A glutamate sits near the start of a helix on our target, a negative charge beside a stretch of alanine, leucine and valine. A lysine and an asparagine follow, and a nearby strand adds more leucines. The protein is a single-stranded DNA-binding protein from Acidocella sp., and the binder is a nanobody.

Here is the target: MGSVNKVIIVGCLGKDPEIRITQRSGVKVVTLNVATRESWQDQKSGDWREHTEWHRVVIMNEALGAVAAKNLRKGAKIYIEGKLLTRKWTDPSGVARFTAEINVGRHHGTLTLLEPDQGSEGEEKESASFCEQKEAKKLF

And here is the starting nanobody: QVQLVESGGGLVQVGGSLRLSCVVSGSNFDFAVVGWYRQAPGKRREMVADIFDDGKAKYAGSVKGRFTISRDNAKKTSYLQMNNVKPEDTGVYYCRLLLLNTYWGQGTQVTVSS

Predicted starting complex, target first:
């Protein structure tokens, strides 16, 4: 064994968990859309900039998926450990497509619901706000 | 605070039966997956059984057909009925609550004697 495949993110849900049932086995699969955000000050302009990255998380662990679907809602802040996998699929036009996903499997990975910090209401409010997916913002 | 209190452990003869209980407080028990895990001296903690919120149960192969997990949501309690016990079943049995975060009880000792 000479490889490591591990993804760790702390982010928040842009919408409620989605439940899908696979056609092959009838297994329930729970997916999460998780935002992570970076902010920095542009050294030349002095302007504050930000980037929000959206991550698709697929929970293959049945017990964890069941509790995630029932206990997580839009805006929840979570810690995630999983594997980076690329899923190949064919779109309606017959074109092969590839989607990067964070896979939380039956024998690996972790999801942990995080509570807001108690020391700073300003930081707490900002964290909760950045987790919300805005209606005017179109995400793929 | 979430608390898990196991009870019902003790000494049991080979082929005998024992029933473990886990009472849960401070959580939304109805939405949780509840499990029983065990650890023998010098070994890793291993899954014995899980019971989902809808009552579906899953078992380790070594206990299937001999152990039964159940839950009573009104009492916020999970039970592990251990039948036809074997020496290999000796260990500390832990209740586990999965609500997204994982919570563990302090464990109850089960000792199978010949």
């Amino acid at each position: 064994m000479g490889s490591v495949n591990k993804v760790i993110i702390v982010g928040c849900l842009g919408k409620d968990p989605e439940i899908r049932i696979t056609q092959r086995s009838g297994v329930k699969v729970v997916t999460l859309n998780v935002a992570t955000r970076e902010s920095w000050q542009d050294q030349k302009s002095g302007d504050w900039r930000e980037h929000t990255e959206w991550h698709r998380v697929v929970i293959m662990n049945e017990a964890l998926g069941a509790v995630a679907a029932k206990n997580l809602r839009k805006g929840a802040k979570i810690y995630i450990e999983g594997k980076l996998l690329t899923r190949k699929w064919t779109d309606p036009s017959g074109v092969a497509r590839f989607t990067a996903e964070i896979n939380v499997g039956r024998h690996h990975g972790t999801l942990t619901l995080l509570e807001p910090d108690q020391g700073s209401e300003g930081e707490e409010k900002e964290s909760a706000s950045f987790c919300e997916q805005k209606e005017a913002k179109k995400l793929f | 605070q979430v608390q898990l209190v196991e009870s019902g452990g003790g000494l049991v003869q080979v082929g005998g039966s024992l029933r473990l209980s886990c009472v849960v407080s401070g959580s939304n028990f109805d939405f949780a997956v509840v499990g029983w895990y065990r650890q023998a001296p010098g070994k890793r903690r291993e899954m014995v059984a899980d019971i989902f919120d809808d009552g579906k149960a899953k078992y380790a192969g070594s206990v299937k057909g001999r152990f039964t997990i159940s839950r009573d949501n009104a009492k916020k309690t999970s039970y592990l009925q251990m039948n036809n016990v074997k020496p290999e079943d000796t260990g500390v049995y832990y209740c586990r609550l999965l609500l997204l975060n994982t919570y563990w009880g302090q464990g109850t000792q089960v000792t199978v004697s010949s």

Residues are numbered sequentially along each chain, with no antibody numbering scheme. Every structure is a computed prediction, and every outcome is calculated from its interface, not measured.

We begin with alanine in place of the binder's Lys58 and methionine in place of its Leu100. Lys58, in CDR2, forms a salt bridge with that target glutamate, Glu62. Leu100, in CDR3, rests against the target's Ala68, Leu72, Leu111 and Leu113. The design ranks lower than the start, with no reliable binding pose. Losing the charge pair could hurt, as could a longer, more flexible side chain, but we cannot separate them.

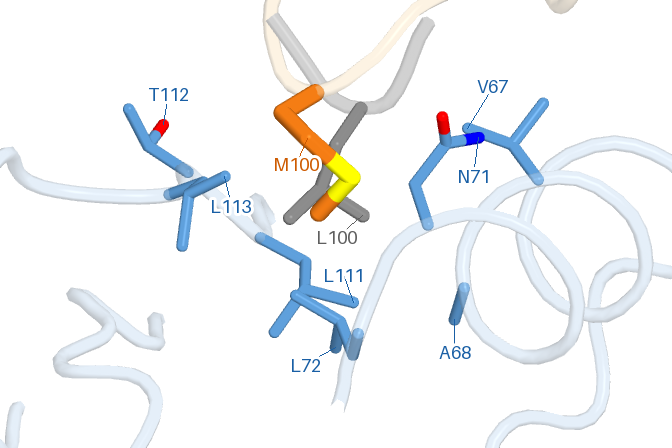
Methionine in place of Leu100 near target Leu72, Leu111 and Leu113, with the old side chain gray, the new one orange and target residues blue. These views use one predicted model apiece and draw its polar contacts as dashes; the text goes by what most predictions agree on, which may be fewer bonds.

Next comes asparagine in place of Phe31, a CDR1 residue that only grazes the target's Val67, Lys70 and Asn71. This comes out ahead in the prediction and becomes the current lead. Asn31 settles against Lys70, and a small amide probably suits this polar end of the helix better than an underused ring.

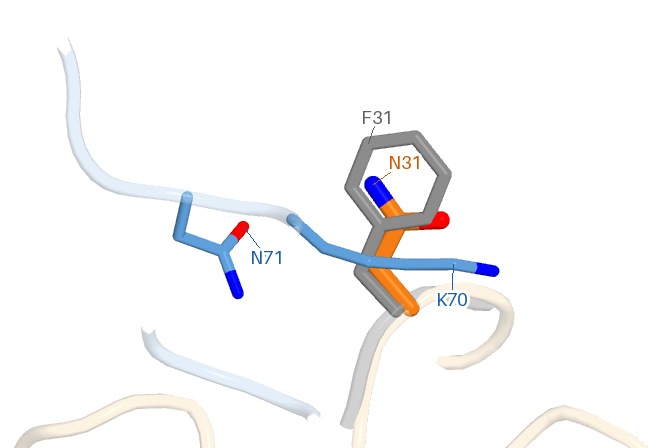
Asparagine in place of Phe31, beside target Lys70 and Asn71.

Now take valine in place of Phe52, with serine in place of Asn101. In CDR2, Phe52 covers the target's Glu62, Ala63 and Ala66, while Asn101 in CDR3 hydrogen-bonds to the backbone of target Leu113. The design ranks far lower, and its placement is uncertain. Both side chains shrink, so either may fall short of its partners.

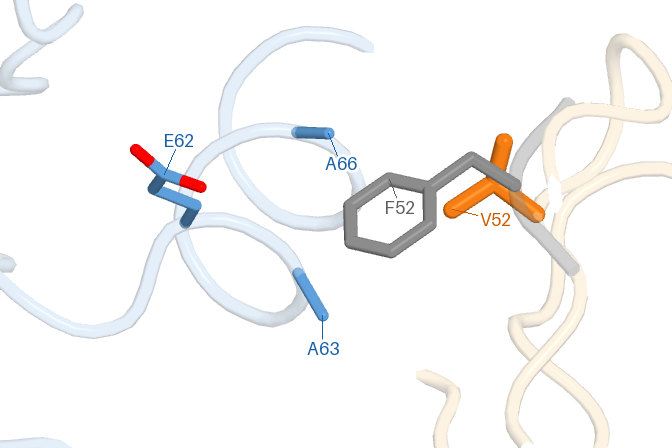
Valine in place of Phe52, with target Glu62, Ala63 and Ala66.

What about tryptophan in place of Phe52, over those same helix residues? It is expected to be a weaker binder, again without a dependable pose. Being aromatic is apparently not enough, and the larger ring may not fit.

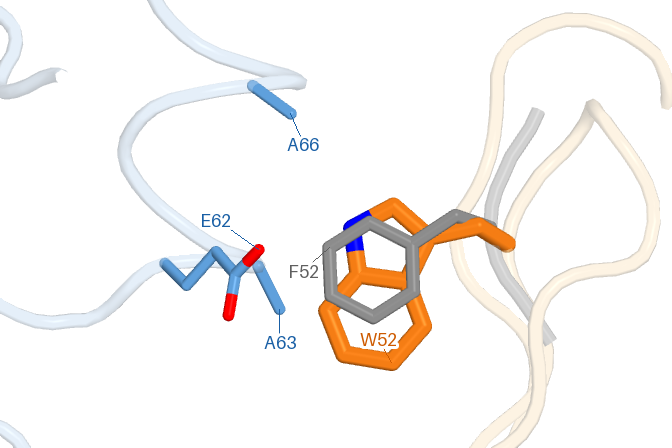
Tryptophan in place of Phe52, with target Glu62, Ala63 and Ala66.

Back in CDR3, we try tyrosine in place of Leu100, which in the current lead touches the target's Leu72, Leu111 and Leu113. This ranks lower. Tyr100 keeps Leu113 and makes a backbone hydrogen bond with target Thr112, while the binder's Asn31 gains contact and a backbone hydrogen bond with Asn71. But Leu72 and Leu111 are lost, suggesting that the ring cannot nestle among these leucines.

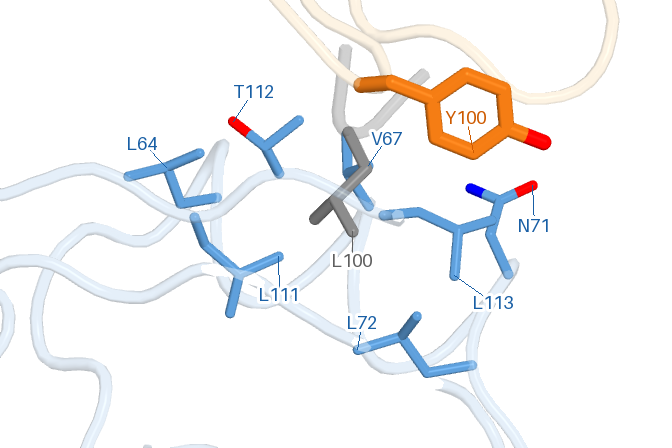
Tyrosine in place of Leu100, near target Leu72, Leu111, Thr112 and Leu113.

Then we have tyrosine in place of Leu98, the CDR3 residue lying against the target's Ala63, Leu64 and Val67. The design comes out behind in the prediction. Tyr98 reaches target Asn61 but gives up Val67, and the binder's Asn31 leaves Lys70. New contacts, including a backbone hydrogen bond between binder Arg45 and target His107, evidently do not compensate.

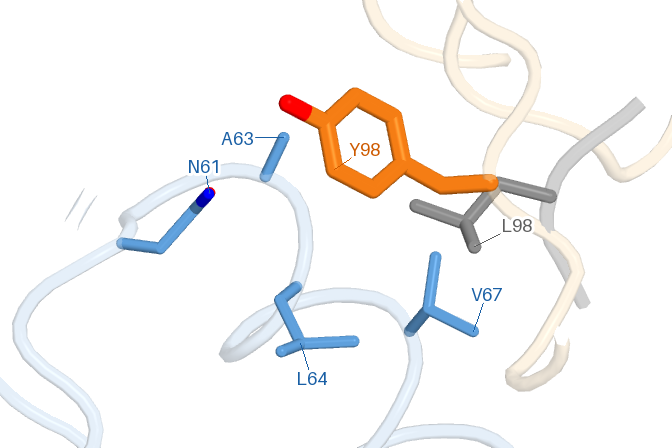
Tyrosine in place of Leu98, with target Asn61, Ala63, Leu64 and Val67.

Consider glutamate in place of Asn31, which leans on the target's Lys70. The prediction puts this behind the current lead. Opposite charges can attract, but Glu31 forms no salt bridge and only brushes Lys70 and Asn71. A charge without a close partner is probably a poor trade for the neutral amide.

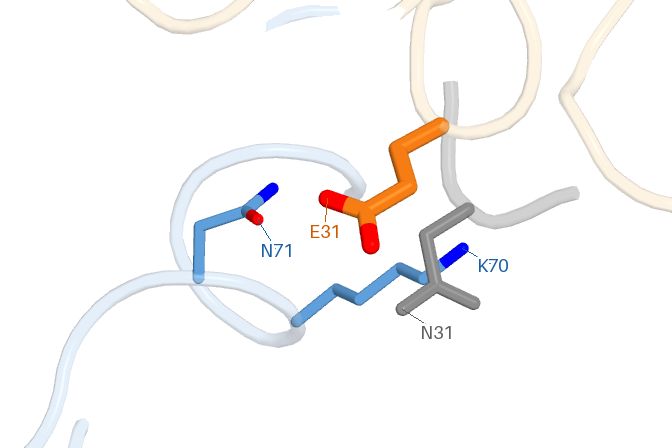
Glutamate in place of Asn31, beside target Lys70 and Asn71.

The next design has glutamine in place of Leu99 and serine in place of Thr102, both in CDR3. Leu99 skims the target's Val67 and Asn71, and Thr102 has no consistent contact. It is expected to be a stronger binder, and both replacements join the current lead. Gln99 makes a backbone hydrogen bond with Asn71, the binder's Leu100 picks up Thr112, and Ser102 still has no steady partner. The hydrogen bond is a plausible cause, though neither replacement is tested alone.

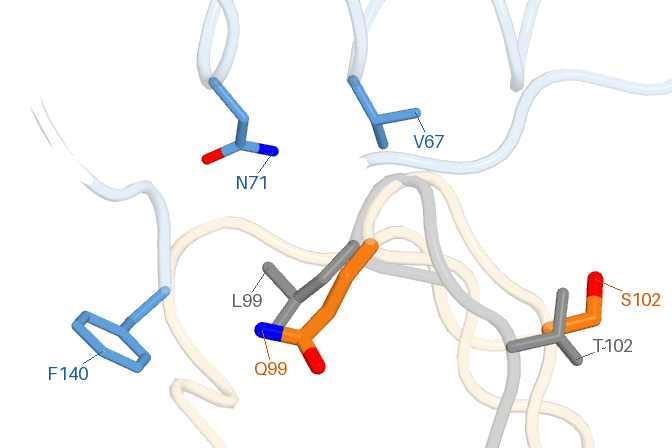
Glutamine in place of Leu99 and serine in place of Thr102, with target Val67 and Asn71.

In CDR1, we try tryptophan in place of Ala32, which has only a glancing contact with target Val67. The design ranks lower. Trp32 does press against Val67 and Asn71, but the binder's Gln99 loses its hydrogen bond with Asn71. The added bulk seems to displace a more useful interaction.

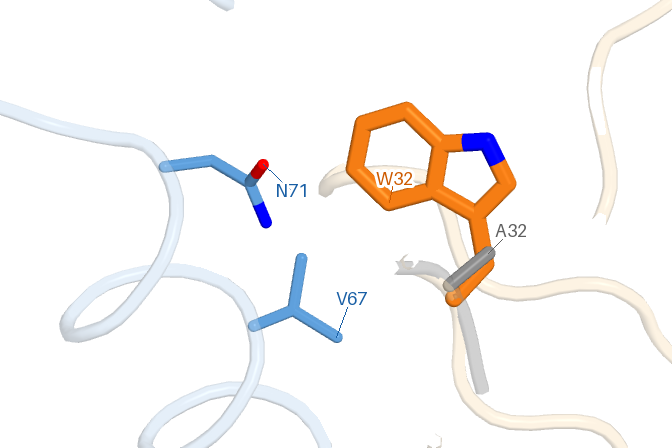
Tryptophan in place of Ala32, with target Val67 and Asn71.

We return to CDR2 for isoleucine in place of Phe52, the ring over the target's Glu62, Ala63 and Ala66. This comes out far behind in the prediction, which finds no trustworthy pose. Taken with tryptophan, it suggests that both size and shape matter, with a flat phenyl ring well matched to the shallow surface the alanines leave.

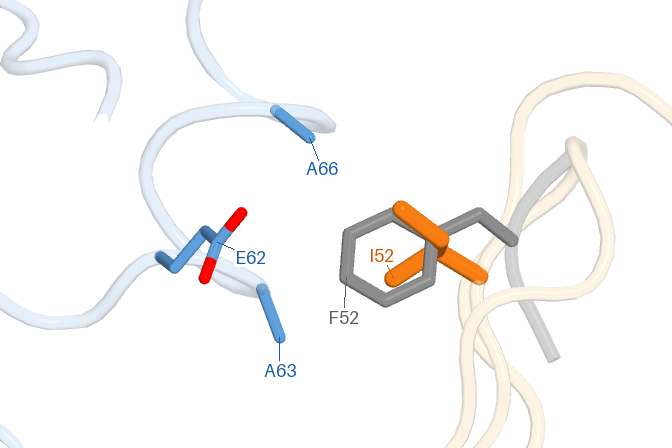
Isoleucine in place of Phe52, with target Glu62, Ala63 and Ala66.

Now we put valine in place of Leu98, whose partners are the target's Ala63, Leu64 and Val67. A much weaker binder is expected. Val98 no longer reaches Val67, and the nanobody shifts. Its Asn31 loses Lys70, its Val33 loses Val67, and its Lys56 loses a salt bridge with Glu62. Binder Leu100 picks up Val67, but Arg44 ends up near target Lys83, positive against positive. Leucine's reach seems to hold the whole arrangement in register.

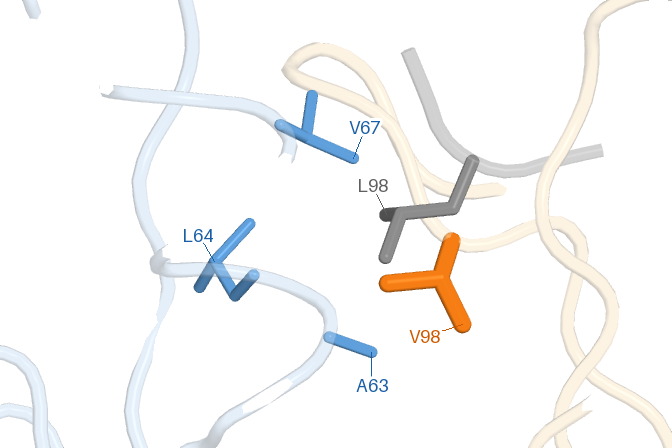
Valine in place of Leu98, with target Ala63, Leu64 and Val67.

Another design combines aspartate in place of Asn28 with valine in place of Lys58. Asn28, in CDR1, has no regular contact, whereas Lys58 lies against target Glu62 and pairs with its charge. This ranks lower. Asp28 finds no partner either, and Val58 hardly meets Glu62. The missing salt bridge is the likelier explanation, although the replacements come together.

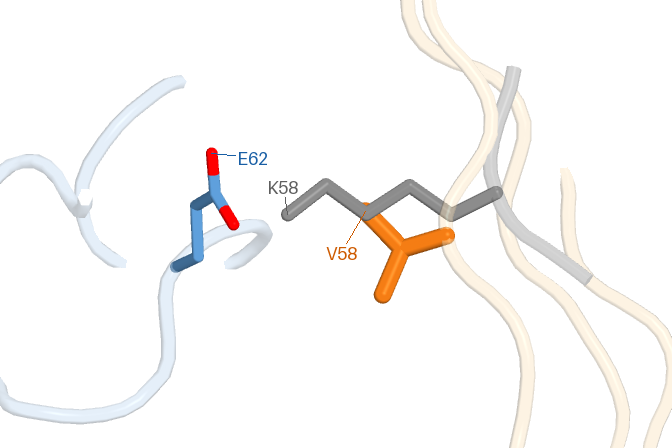
Valine in place of Lys58, beside target Glu62.

Next is asparagine in place of Asp50, a CDR2 residue in faint contact with target Ala63. It comes out behind in the prediction. Asn50 touches Ala63 just as faintly, and the binder's Asp53 even gains contact with Lys70, so the contacts do not explain this result.

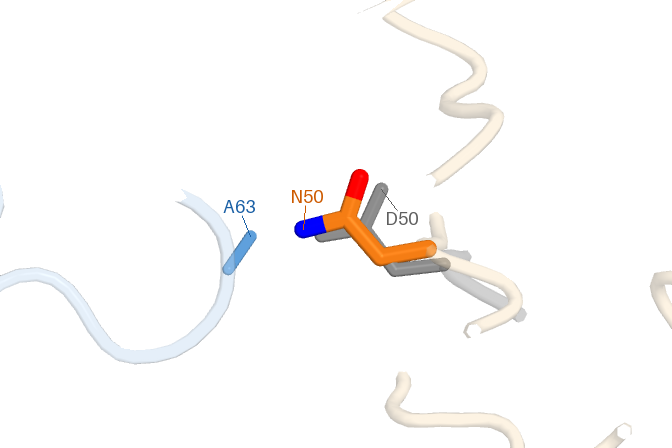
Asparagine in place of Asp50, near target Ala63.

How about phenylalanine in place of Leu98, against the target's Ala63, Leu64 and Val67? The design ranks lower. Phe98 misses Val67 and the nanobody moves, with the same losses at its Asn31, Val33 and Lys56 that valine brings. Its framework now meets the target's Asn61, Arg106 and His107. Every replacement here loses Val67, which suggests that leucine's particular shape is what fits.

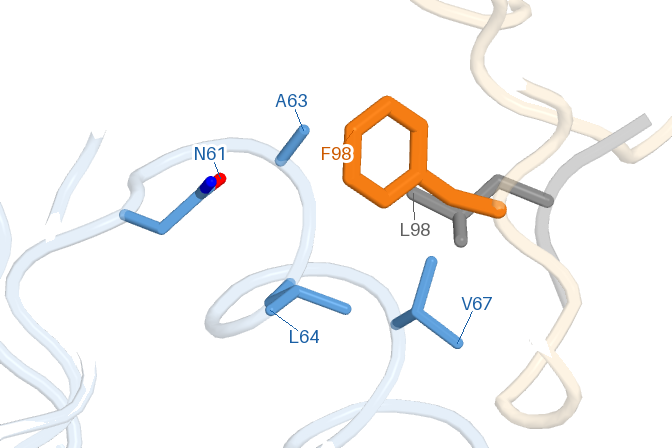
Phenylalanine in place of Leu98, with target Asn61, Ala63, Leu64 and Val67.

Now take valine in place of Leu100, which by this point contacts the target's Ala68, Leu72, Ile78, Leu111, Thr112 and Leu113. This ranks higher and becomes the current lead. Val100 gives up Ala68, Ile78 and Thr112, but keeps the leucines and adds Val67. Elsewhere, the binder's Asn31 gains a backbone hydrogen bond with Asn71, Asp53 rests against Lys70, and Asn101 against Leu113. A compact side chain may let its neighbours settle closer.

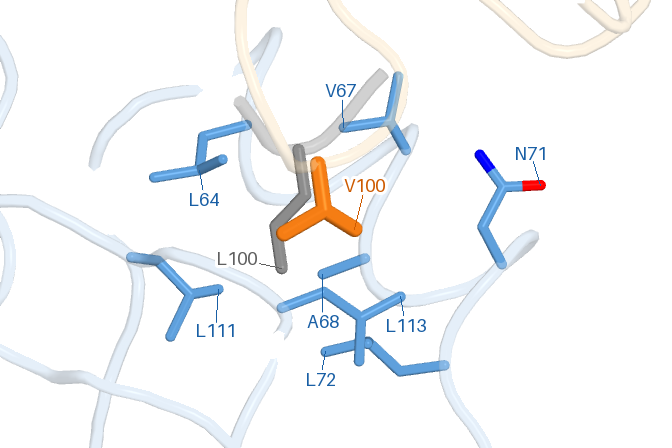
Valine in place of Leu100, among target Val67, Leu72, Leu111 and Leu113.

That design is the best overall, carrying Asn31, Gln99, Val100 and Ser102. It ranks far higher than the start, and its interface is predicted with confidence.

Here is its sequence: QVQLVESGGGLVQVGGSLRLSCVVSGSNFDNAVVGWYRQAPGKRREMVADIFDDGKAKYAGSVKGRFTISRDNAKKTSYLQMNNVKPEDTGVYYCRLLQVNSYWGQGTQVTVSS

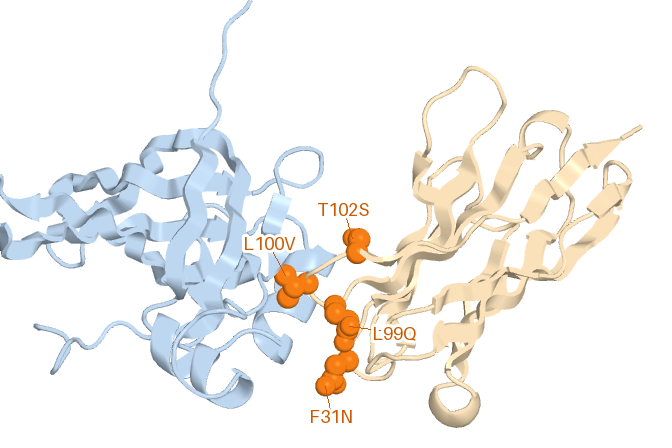
The final complex, with the target pale blue, the binder pale orange and the side chains that differ from the start as orange spheres.

So what does this target want? The predictions favor a closely fitted hydrophobic centre: the binder's Phe52 over Ala63 and Ala66, its Leu98 and Val33 spanning Ala63 to Val67, and a compact Val100 among Leu72, Leu111 and Leu113. Around that, they favor binder lysines at 56 and 58 facing Glu62, and Asp53 facing Lys70. Neutral amides complete the rim, with the binder's Asn31 and Gln99 at Asn71 and its Asn101 at the backbone of Leu113.

The predictions argue against resizing or reshaping binder positions 52 and 98, against large rings at 31, 32 and 100, against glutamate at 31, and against asparagine at 50. Here, preserving the fit along the helix appears to matter more than adding contacts.